# Replacements in a nanobody against a Methylocystis CdiI protein

The target is a CdiI immunity protein domain-containing protein from Methylocystis.

Target sequence: MRDIRRPEQFDSFCVGFDVALYRDAPRKRKGDFDAFIDGAIAYGLDGWDRRDLTILRDFLTSVLEGPDSAAMMNQLWKMTRPRYAFFSGPDAPADKPAIIQIFTRVLRAIEPKLT

Starting nanobody, numbered sequentially along the chain: QVQLVESGGGLVQPGGSLRLSCAASGSLDDFWGMGWYRQAPGKQRELVAHITSGGKTSYADSVKGRFTISRDNAKNTVYLQMNSLKPEDTAVYYCNEDPSFDGIILVRLDDEYGSWGQGTQVTVSS

Computed backbone of the complex, before any changes:
């Protein structure tokens, strides 16, 4: 697998995101899972300036639009030594593995902060 | 606190069958979904099969066609029927509830107390 040189901003985001996932992970059987995920993303992006957000956005875009995006994104996530993994369940779109859905959601959260 | 207890493991020859049970102390209707996982020595825990509260199922490619996950709400039990067993299926098998949304399952990877049960050993050997 090709080594990808990732910016420090990727590691910083992933550490904060994983902390929020670990701290707030739903133990309830039902809840607002969208708000939980979006809240964890917001925690990971909290306090970032435009320069750091731009670096992260550009890096994520390059990986998501590149070849083998799901495998590459999973490798990058694992390199940050997270407590959580994302698996595709029965309702997952065939062309959108869970890791791609998560990091597409991160890009969506970054975009308003850059305008 | 809901307790989950795995059972039904054992020693079986290749080509054999086993049925694992995951008994819950509470109602399965209260869960988002249930998953069966396995961990072989020196390997990471992997998702084997998942069933949603609505009854939809998914399987790892390595077990598709051989394993069937099912649930019995009256008994608050989730089953894993394992057919055509191979030596590669040797592992400790665990069940766990899995938060999920939009086809994403969030799985905790570590072994902290209270995160995972004791599991049930499946050994496939000639």
């Amino acid at each position: 697998m090709r080594d990808i040189r990732r910016p420090e901003q990727f590691d910083s985001f992933c550490v904060g995101f994983d902390v929020a996932l670990y701290r707030d992970a739903p133990r309830k059987r039902k809840g607002d899972f969208d708000a939980f995920i979006d809240g964890a993303i917001a925690y990971g992006l909290d306090g970032w300036d435009r320069r750091d957000l731009t670096i992260l956005r550009d890096f994520l875009t390059s990986v998501l639009e590149g070849p083998d995006s799901a495998a590459m994104m999973n490798q990058l996530w694992k390199m940050t030594r997270p407590r959580y993994a994302f698996f595709s369940g029965p309702d997952a779109p065939a062309d959108k593995p869970a890791i791609i859905q998560i990091f597409t959601r991160v890009l969506r959260a970054i975009e308003p902060k850059l305008t | 606190q809901v307790q989950l207890v795995e059972s039904g493991g054992g020693l079986v020859q290749p080509g054999g069958s086993l049925r694992l049970s995951c008994a819950a102390s509470g109602s399965l209707d209260d869960f988002w979904g249930m998953g069966w996982y396995r961990q072989a020595p020196g390997k990471q825990r992997e998702l084997v099969a998942h069933i949603t509260s609505g009854g939809k199922t998914s399987y790892a490619d390595s077990v598709k066609g051989r394993f069937t996950i099912s649930r019995d709400n009256a008994k608050n039990t989730v089953y894993l029927q394992m057919n055509s067993l191979k030596p590669e299926d040797t592992a400790v098998y665990y069940c766990n509830e899995d938060p999920s949304f939009d086809g994403i399952i969030l799985v905790r990877l570590d072994d902290e107390y209270g995160s995972w049960g004791q599991g049930t050993q499946v050994t496939v050997s000639s």

All structures and binding changes here are computed predictions, not laboratory measurements.

## F101L

The first mutant, F101L in CDR3, leaves predicted binding about the same. The binder's Phe101 lies against the target's Phe33, Asp34 and Ile37, whereas the smaller leucine reaches only Phe33. The ring's extra reach seems dispensable, and the starting design remains the running best.

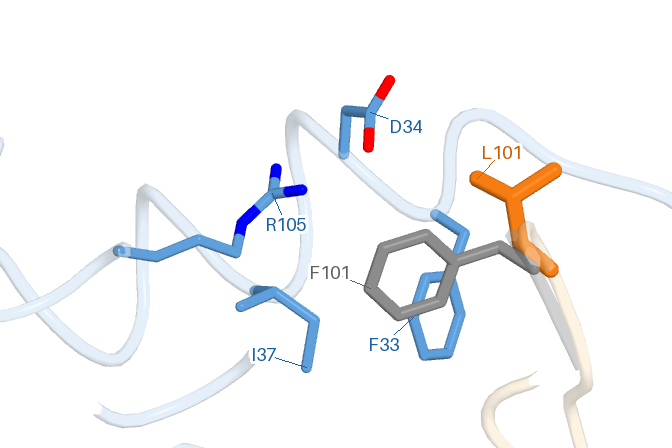
F101L near the target's Phe33, Asp34, Ile37 and Arg105, with the old side chain gray, the new one orange and target residues blue. These views use one predicted model apiece and draw its polar contacts as dashes; a bond that most other predictions lack is treated as absent in the text.

## F31L

In CDR1, F31L makes no appreciable predicted difference. Phenylalanine rests on the target's Arg29, while leucine finds no steady partner. The neighboring Trp32 picks up the target's Ala25, which may compensate.

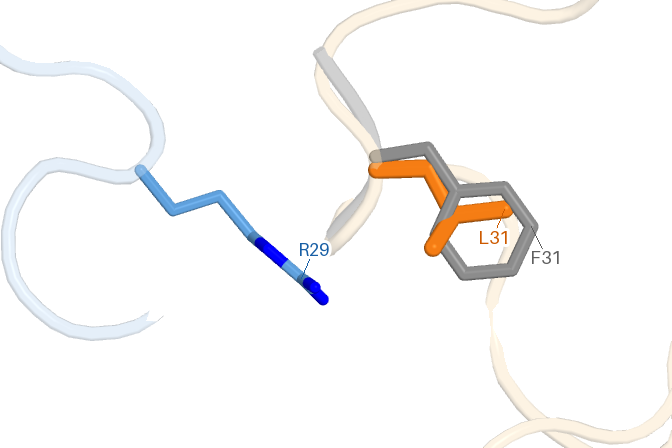
F31L beside the target's Arg29, with the old binder laid onto the new pose.

## T52S

Predicted binding holds level with T52S in CDR2. Removing threonine's methyl group gives up a contact with the target's Pro90, which apparently contributes little.

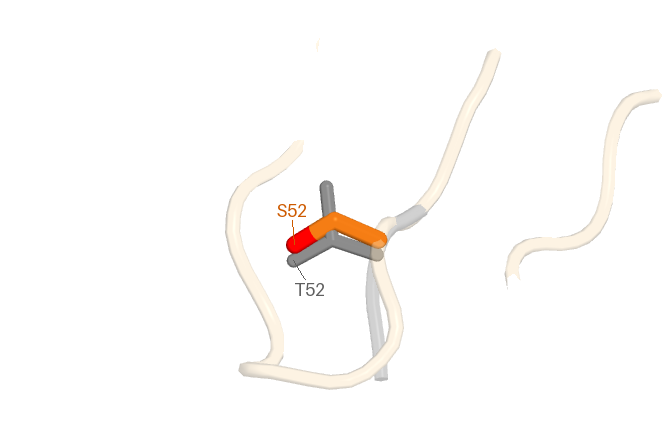
T52S with the old binder laid onto the new pose and no target residue close enough to draw.

## S58H

The CDR2 replacement S58H is also predicted to be neutral. Serine and histidine both touch the target's Pro90, so there seems to be room for a ring but no reward for it.

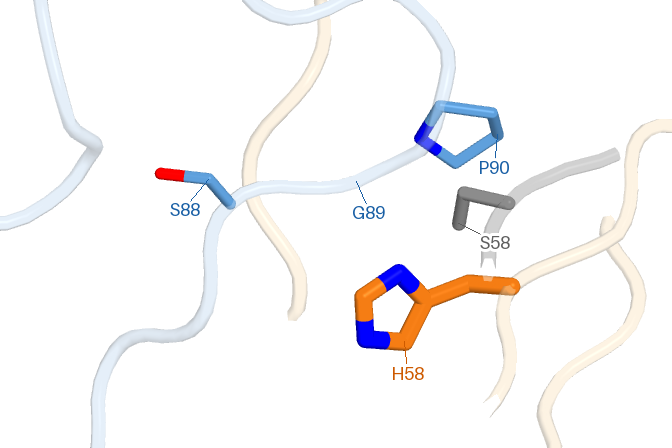
S58H with the target's Ser88, Gly89 and Pro90.

## T57E

Next door, T57E brings neither a predicted gain nor a loss. Both side chains only graze the target's Pro90, and the new carboxylate finds no partner. The running best is still the starting design.

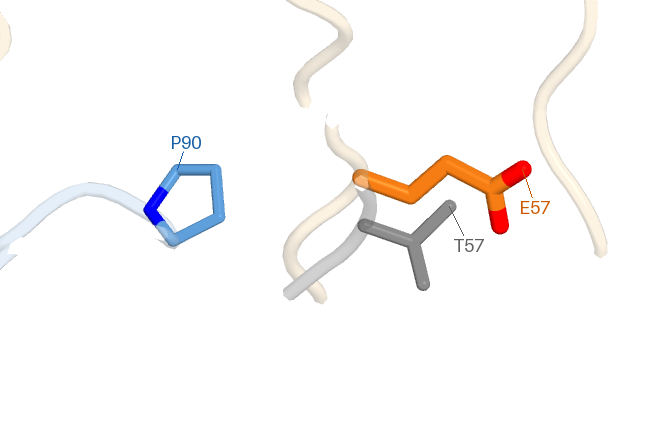
T57E near the target's Pro90.

## I105P

I105P in CDR3 gives a predicted loss. The binder's Ile105 makes a main-chain hydrogen bond with the target's Phe87 and lies against Phe87 and Gly89. Proline has no amide hydrogen to donate, so it may disrupt this strand-like pairing. The mutant cannot be placed reliably on the target, however, which leaves that explanation tentative.

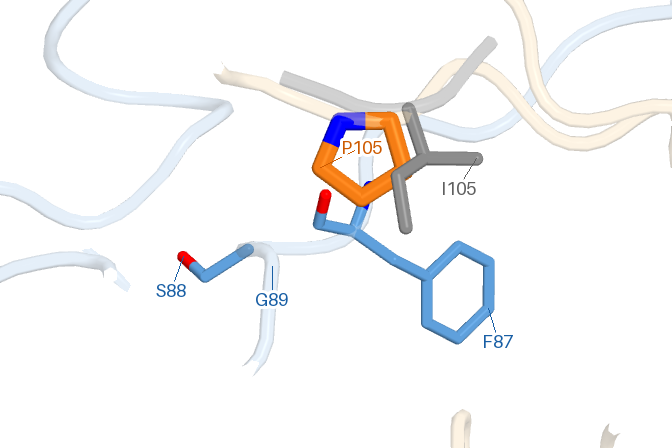
I105P with the target's Phe87, Ser88 and Gly89.

## G103N

With G103N in CDR3 comes a large predicted gain. Glycine offers only a main-chain hydrogen bond to the target's Gly89. Asparagine keeps it, adds a hydrogen bond to the target's Gln101 and touches Ala92, while the adjacent binder residue Ile104 gains the target's Phe33.

Asparagine tolerates many of the backbone conformations that glycine favors, so it plausibly adds contacts without straining the loop. This mutant becomes the running best.

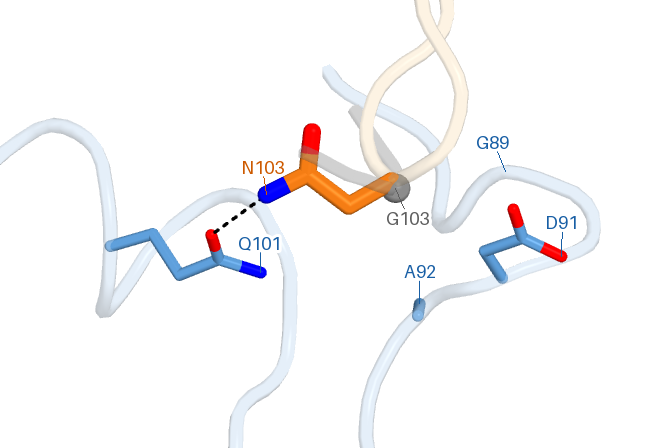
G103N among the target's Gly89, Asp91, Ala92 and Gln101.

## V107P

Further along CDR3, V107P yields a predicted gain. Valine pairs its backbone with the target's Ala85 and leans on Phe87. Proline preserves that hydrogen bond, necessarily through its carbonyl, and lies across Ala85, Phe86 and Phe87. The broader fit and a stiffer loop may both help. The running best now carries G103N and V107P.

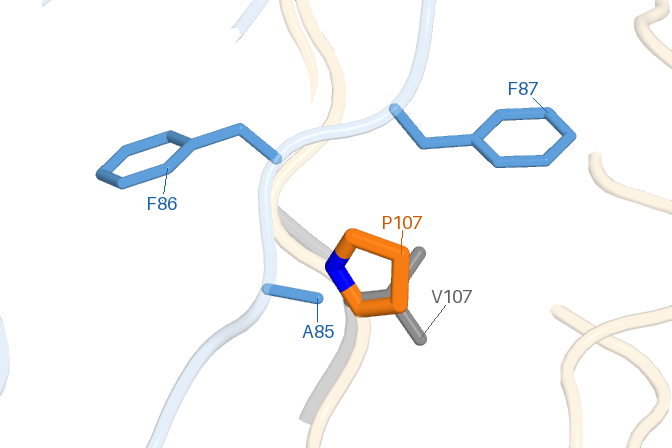
V107P against the target's Ala85, Phe86 and Phe87.

## P99D

A large predicted loss follows P99D in CDR3. Proline sits against the target's Ala25 and Tyr84, whereas aspartate touches only Pro26. The binder's Asp30 also loses a salt bridge to the target's Lys28. A charged side chain probably suits this largely nonpolar spot poorly, and the loop may miss proline's rigidity.

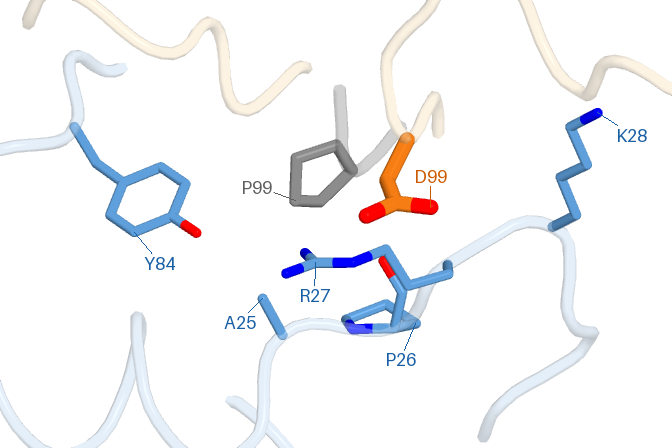
P99D with the target's Ala25, Pro26, Arg27, Lys28 and Tyr84.

## N103V

N103V produces a large predicted loss. Asparagine hydrogen-bonds to the target's Gly89 and Gln101, but the valine mutant has no trustworthy pose to compare. Valine's side chain cannot hydrogen-bond, and its β-branch may resist a backbone shape that both glycine and asparagine accept.

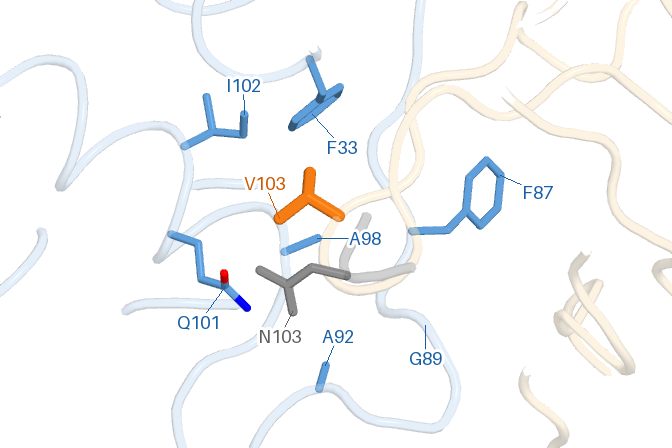
N103V with the target's Phe33, Phe87, Gly89, Ala92, Ala98, Gln101 and Ile102.

## L109P

For L109P in CDR3, the predicted loss is large. Leucine makes a main-chain hydrogen bond with the target's Arg83 and contacts Tyr84 and Ala85. Proline touches Tyr22, Arg83 and Tyr84, but the hydrogen bond disappears, as does the one between the binder's Pro107 and the target's Ala85. Losing the amide hydrogen probably unzips this end of the backbone pairing.

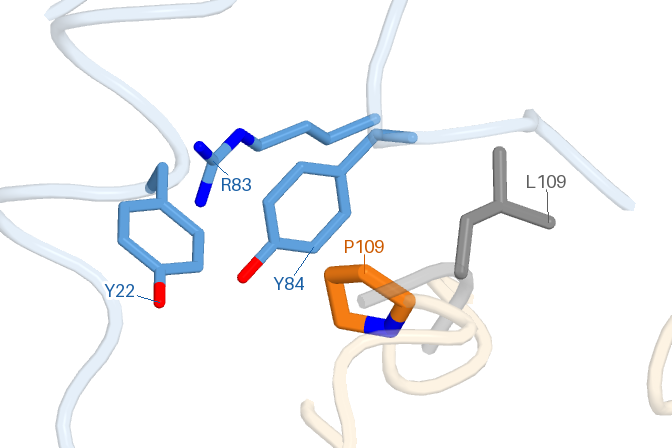
L109P near the target's Tyr22, Arg83 and Tyr84, with the old binder laid onto the new pose.

## S58A

Back in CDR2, S58A registers a predicted gain. In the running best, serine only brushes the target's loop from Phe87 to Pro90, whereas alanine settles against Gly89 and Pro90. A small nonpolar group may fit here more comfortably than either serine or the histidine tried earlier. S58A joins G103N and V107P in the running best.

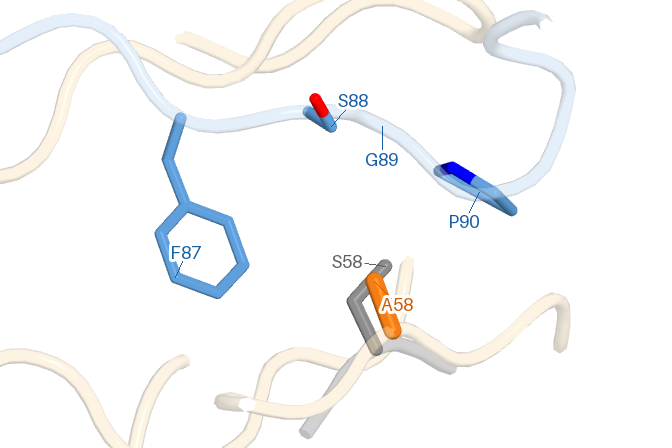
S58A beside the target's Phe87, Ser88, Gly89 and Pro90.

## S100G

The CDR3 replacement S100G leaves the prediction essentially unchanged. Serine has no consistent target contact, and glycine only skims the target's Pro26. Nearby contacts reshuffle without net benefit, so serine stays.

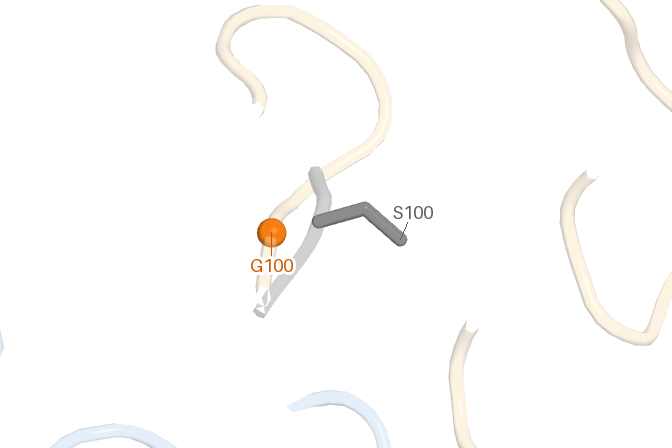
S100G, with no target residue close enough to draw.

## R108N

R108N in CDR3 leads to a predicted loss. Arginine and asparagine both make only glancing contact with the target's Arg83 and Tyr84, and nothing else shifts. The contacts do not explain this result.

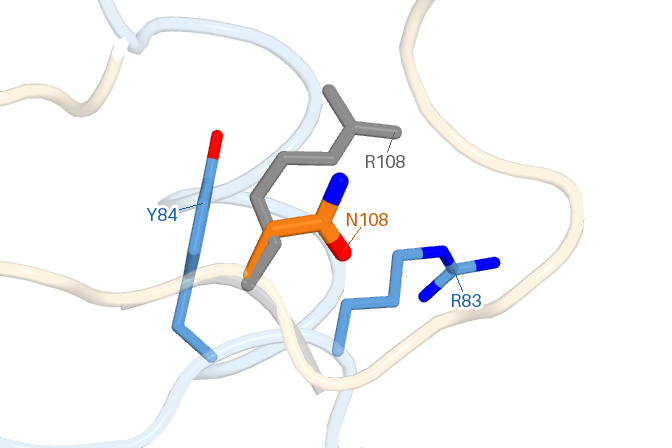
R108N beside the target's Arg83 and Tyr84.

## L106I

The conservative CDR3 replacement L106I incurs a predicted loss. Both isomers contact the target's Phe36, Tyr84 and Phe86, but the binder's Pro99 loses Tyr84, and its Ala58 and Ala60 lose Gly89 and Phe87, respectively. Moving the branch closer to the backbone may change how the loop seats in this aromatic pocket.

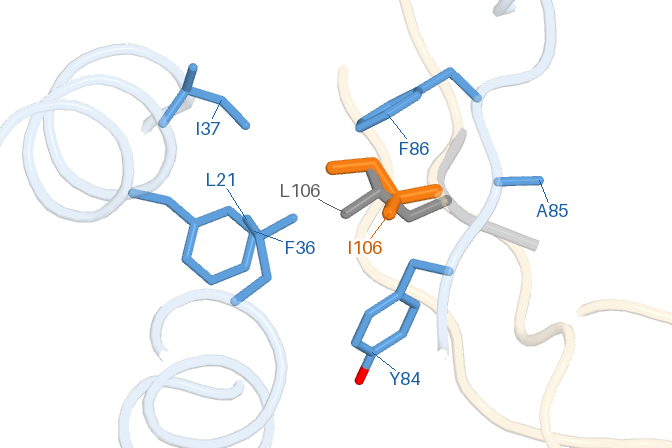
L106I among the target's Leu21, Phe36, Ile37, Tyr84, Ala85 and Phe86.

## P107V

Restoring valine with P107V results in a predicted loss. The main-chain bond to the target's Ala85 survives, but contact with Phe86 goes, and the binder's Ala58 leaves the target's Gly89 and Pro90. The preference for proline thus holds with S58A present, and proline is retained.

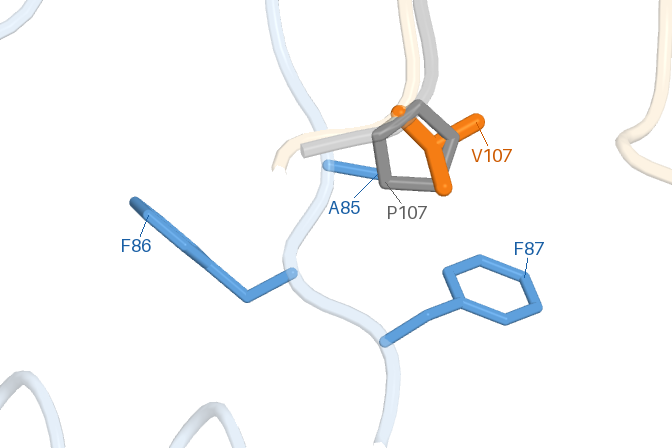
P107V against the target's Ala85, Phe86 and Phe87.

## F101N

F101N delivers a predicted gain. In the running best, phenylalanine touches the target's Phe33 and Phe36, while asparagine touches only Phe33. The binder's Trp32 now lies against Phe33 and gains hydrogen bonds to the backbone of the target's Arg29 and Gly31, although Ala58 loses its contacts with the target's Gly89 and Pro90.

A small polar residue may let Trp32 seat better. Leucine was neutral in the starting design, so the benefit could depend on polarity or on the intervening replacements. This mutant becomes the running best.

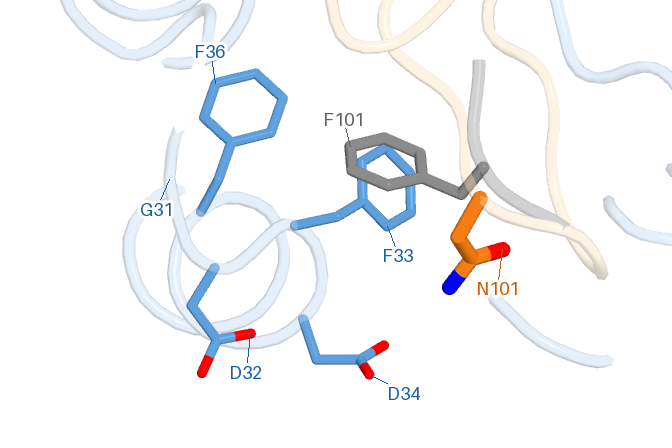
F101N with the target's Gly31, Asp32, Phe33, Asp34 and Phe36.

## I105E

I105E comes out as a predicted loss. Like isoleucine, glutamate keeps the main-chain bond to the target's Phe87 and touches Phe87 and Gly89, but elsewhere the binder's Trp32 loses its hold on the target's Arg29. Backbone pairing alone seems insufficient, and an unpaired charge is probably a poor neighbor for Phe87's ring.

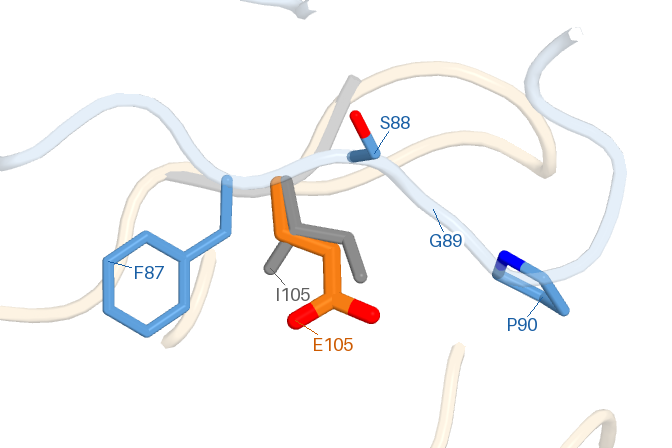
I105E with the target's Phe87, Ser88, Gly89 and Pro90.

## The final design

The overall best carries S58A, F101N, G103N and V107P. It shows a large predicted gain over the start, and its interface is modelled with confidence.

Final sequence: QVQLVESGGGLVQPGGSLRLSCAASGSLDDFWGMGWYRQAPGKQRELVAHITSGGKTAYADSVKGRFTISRDNAKNTVYLQMNSLKPEDTAVYYCNEDPSNDNIILPRLDDEYGSWGQGTQVTVSS

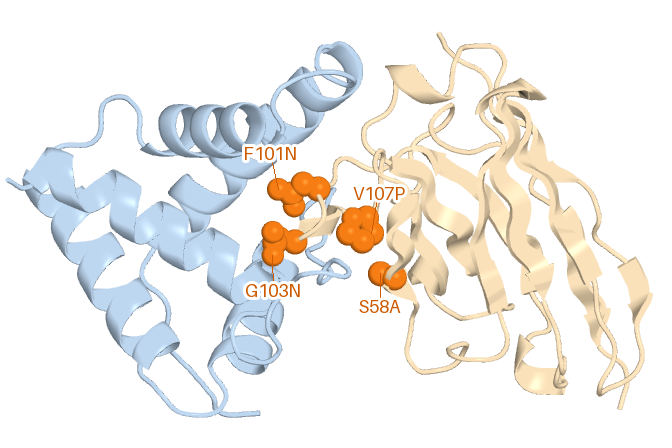
The final complex, with the target pale blue, the binder pale orange and side chains that differ from the start as orange spheres.

## What this target wants from a binder

Above all, the predictions favor a CDR3 that runs like a strand along the target, with binder positions 103, 105, 107 and 109 hydrogen-bonding to the backbone of the target's Gly89, Phe87, Ala85 and Arg83, respectively. Asparagine is preferred at 103, though its bond to the target's Gln101 is absent from the final model and may not be the whole reason. Proline suits 107, where the carbonyl makes the bond, while 105 and 109 do best with isoleucine and leucine, which keep their amide hydrogens.

Nonpolar packing supports this pairing. The binder's Leu106 sits among the target's Leu21, Phe33, Ile37, Tyr84 and Phe86, and its Pro99 covers Phe36 and Tyr84. The binder's Ile104 meets the target's Phe33, Ala98, Gln101 and Ile102, and its Trp32 grips the loop around Arg29, though neither was varied. At the margins, the predictions favor alanine at binder position 58, asparagine at 101 and, for unclear reasons, arginine at 108. The replacements tried at 31, 52, 57 and 100 matter little.

On the binder, the predictions argue against proline at 105 or 109, acidic side chains at 99 or 105, and β-branched residues at 103 or 106.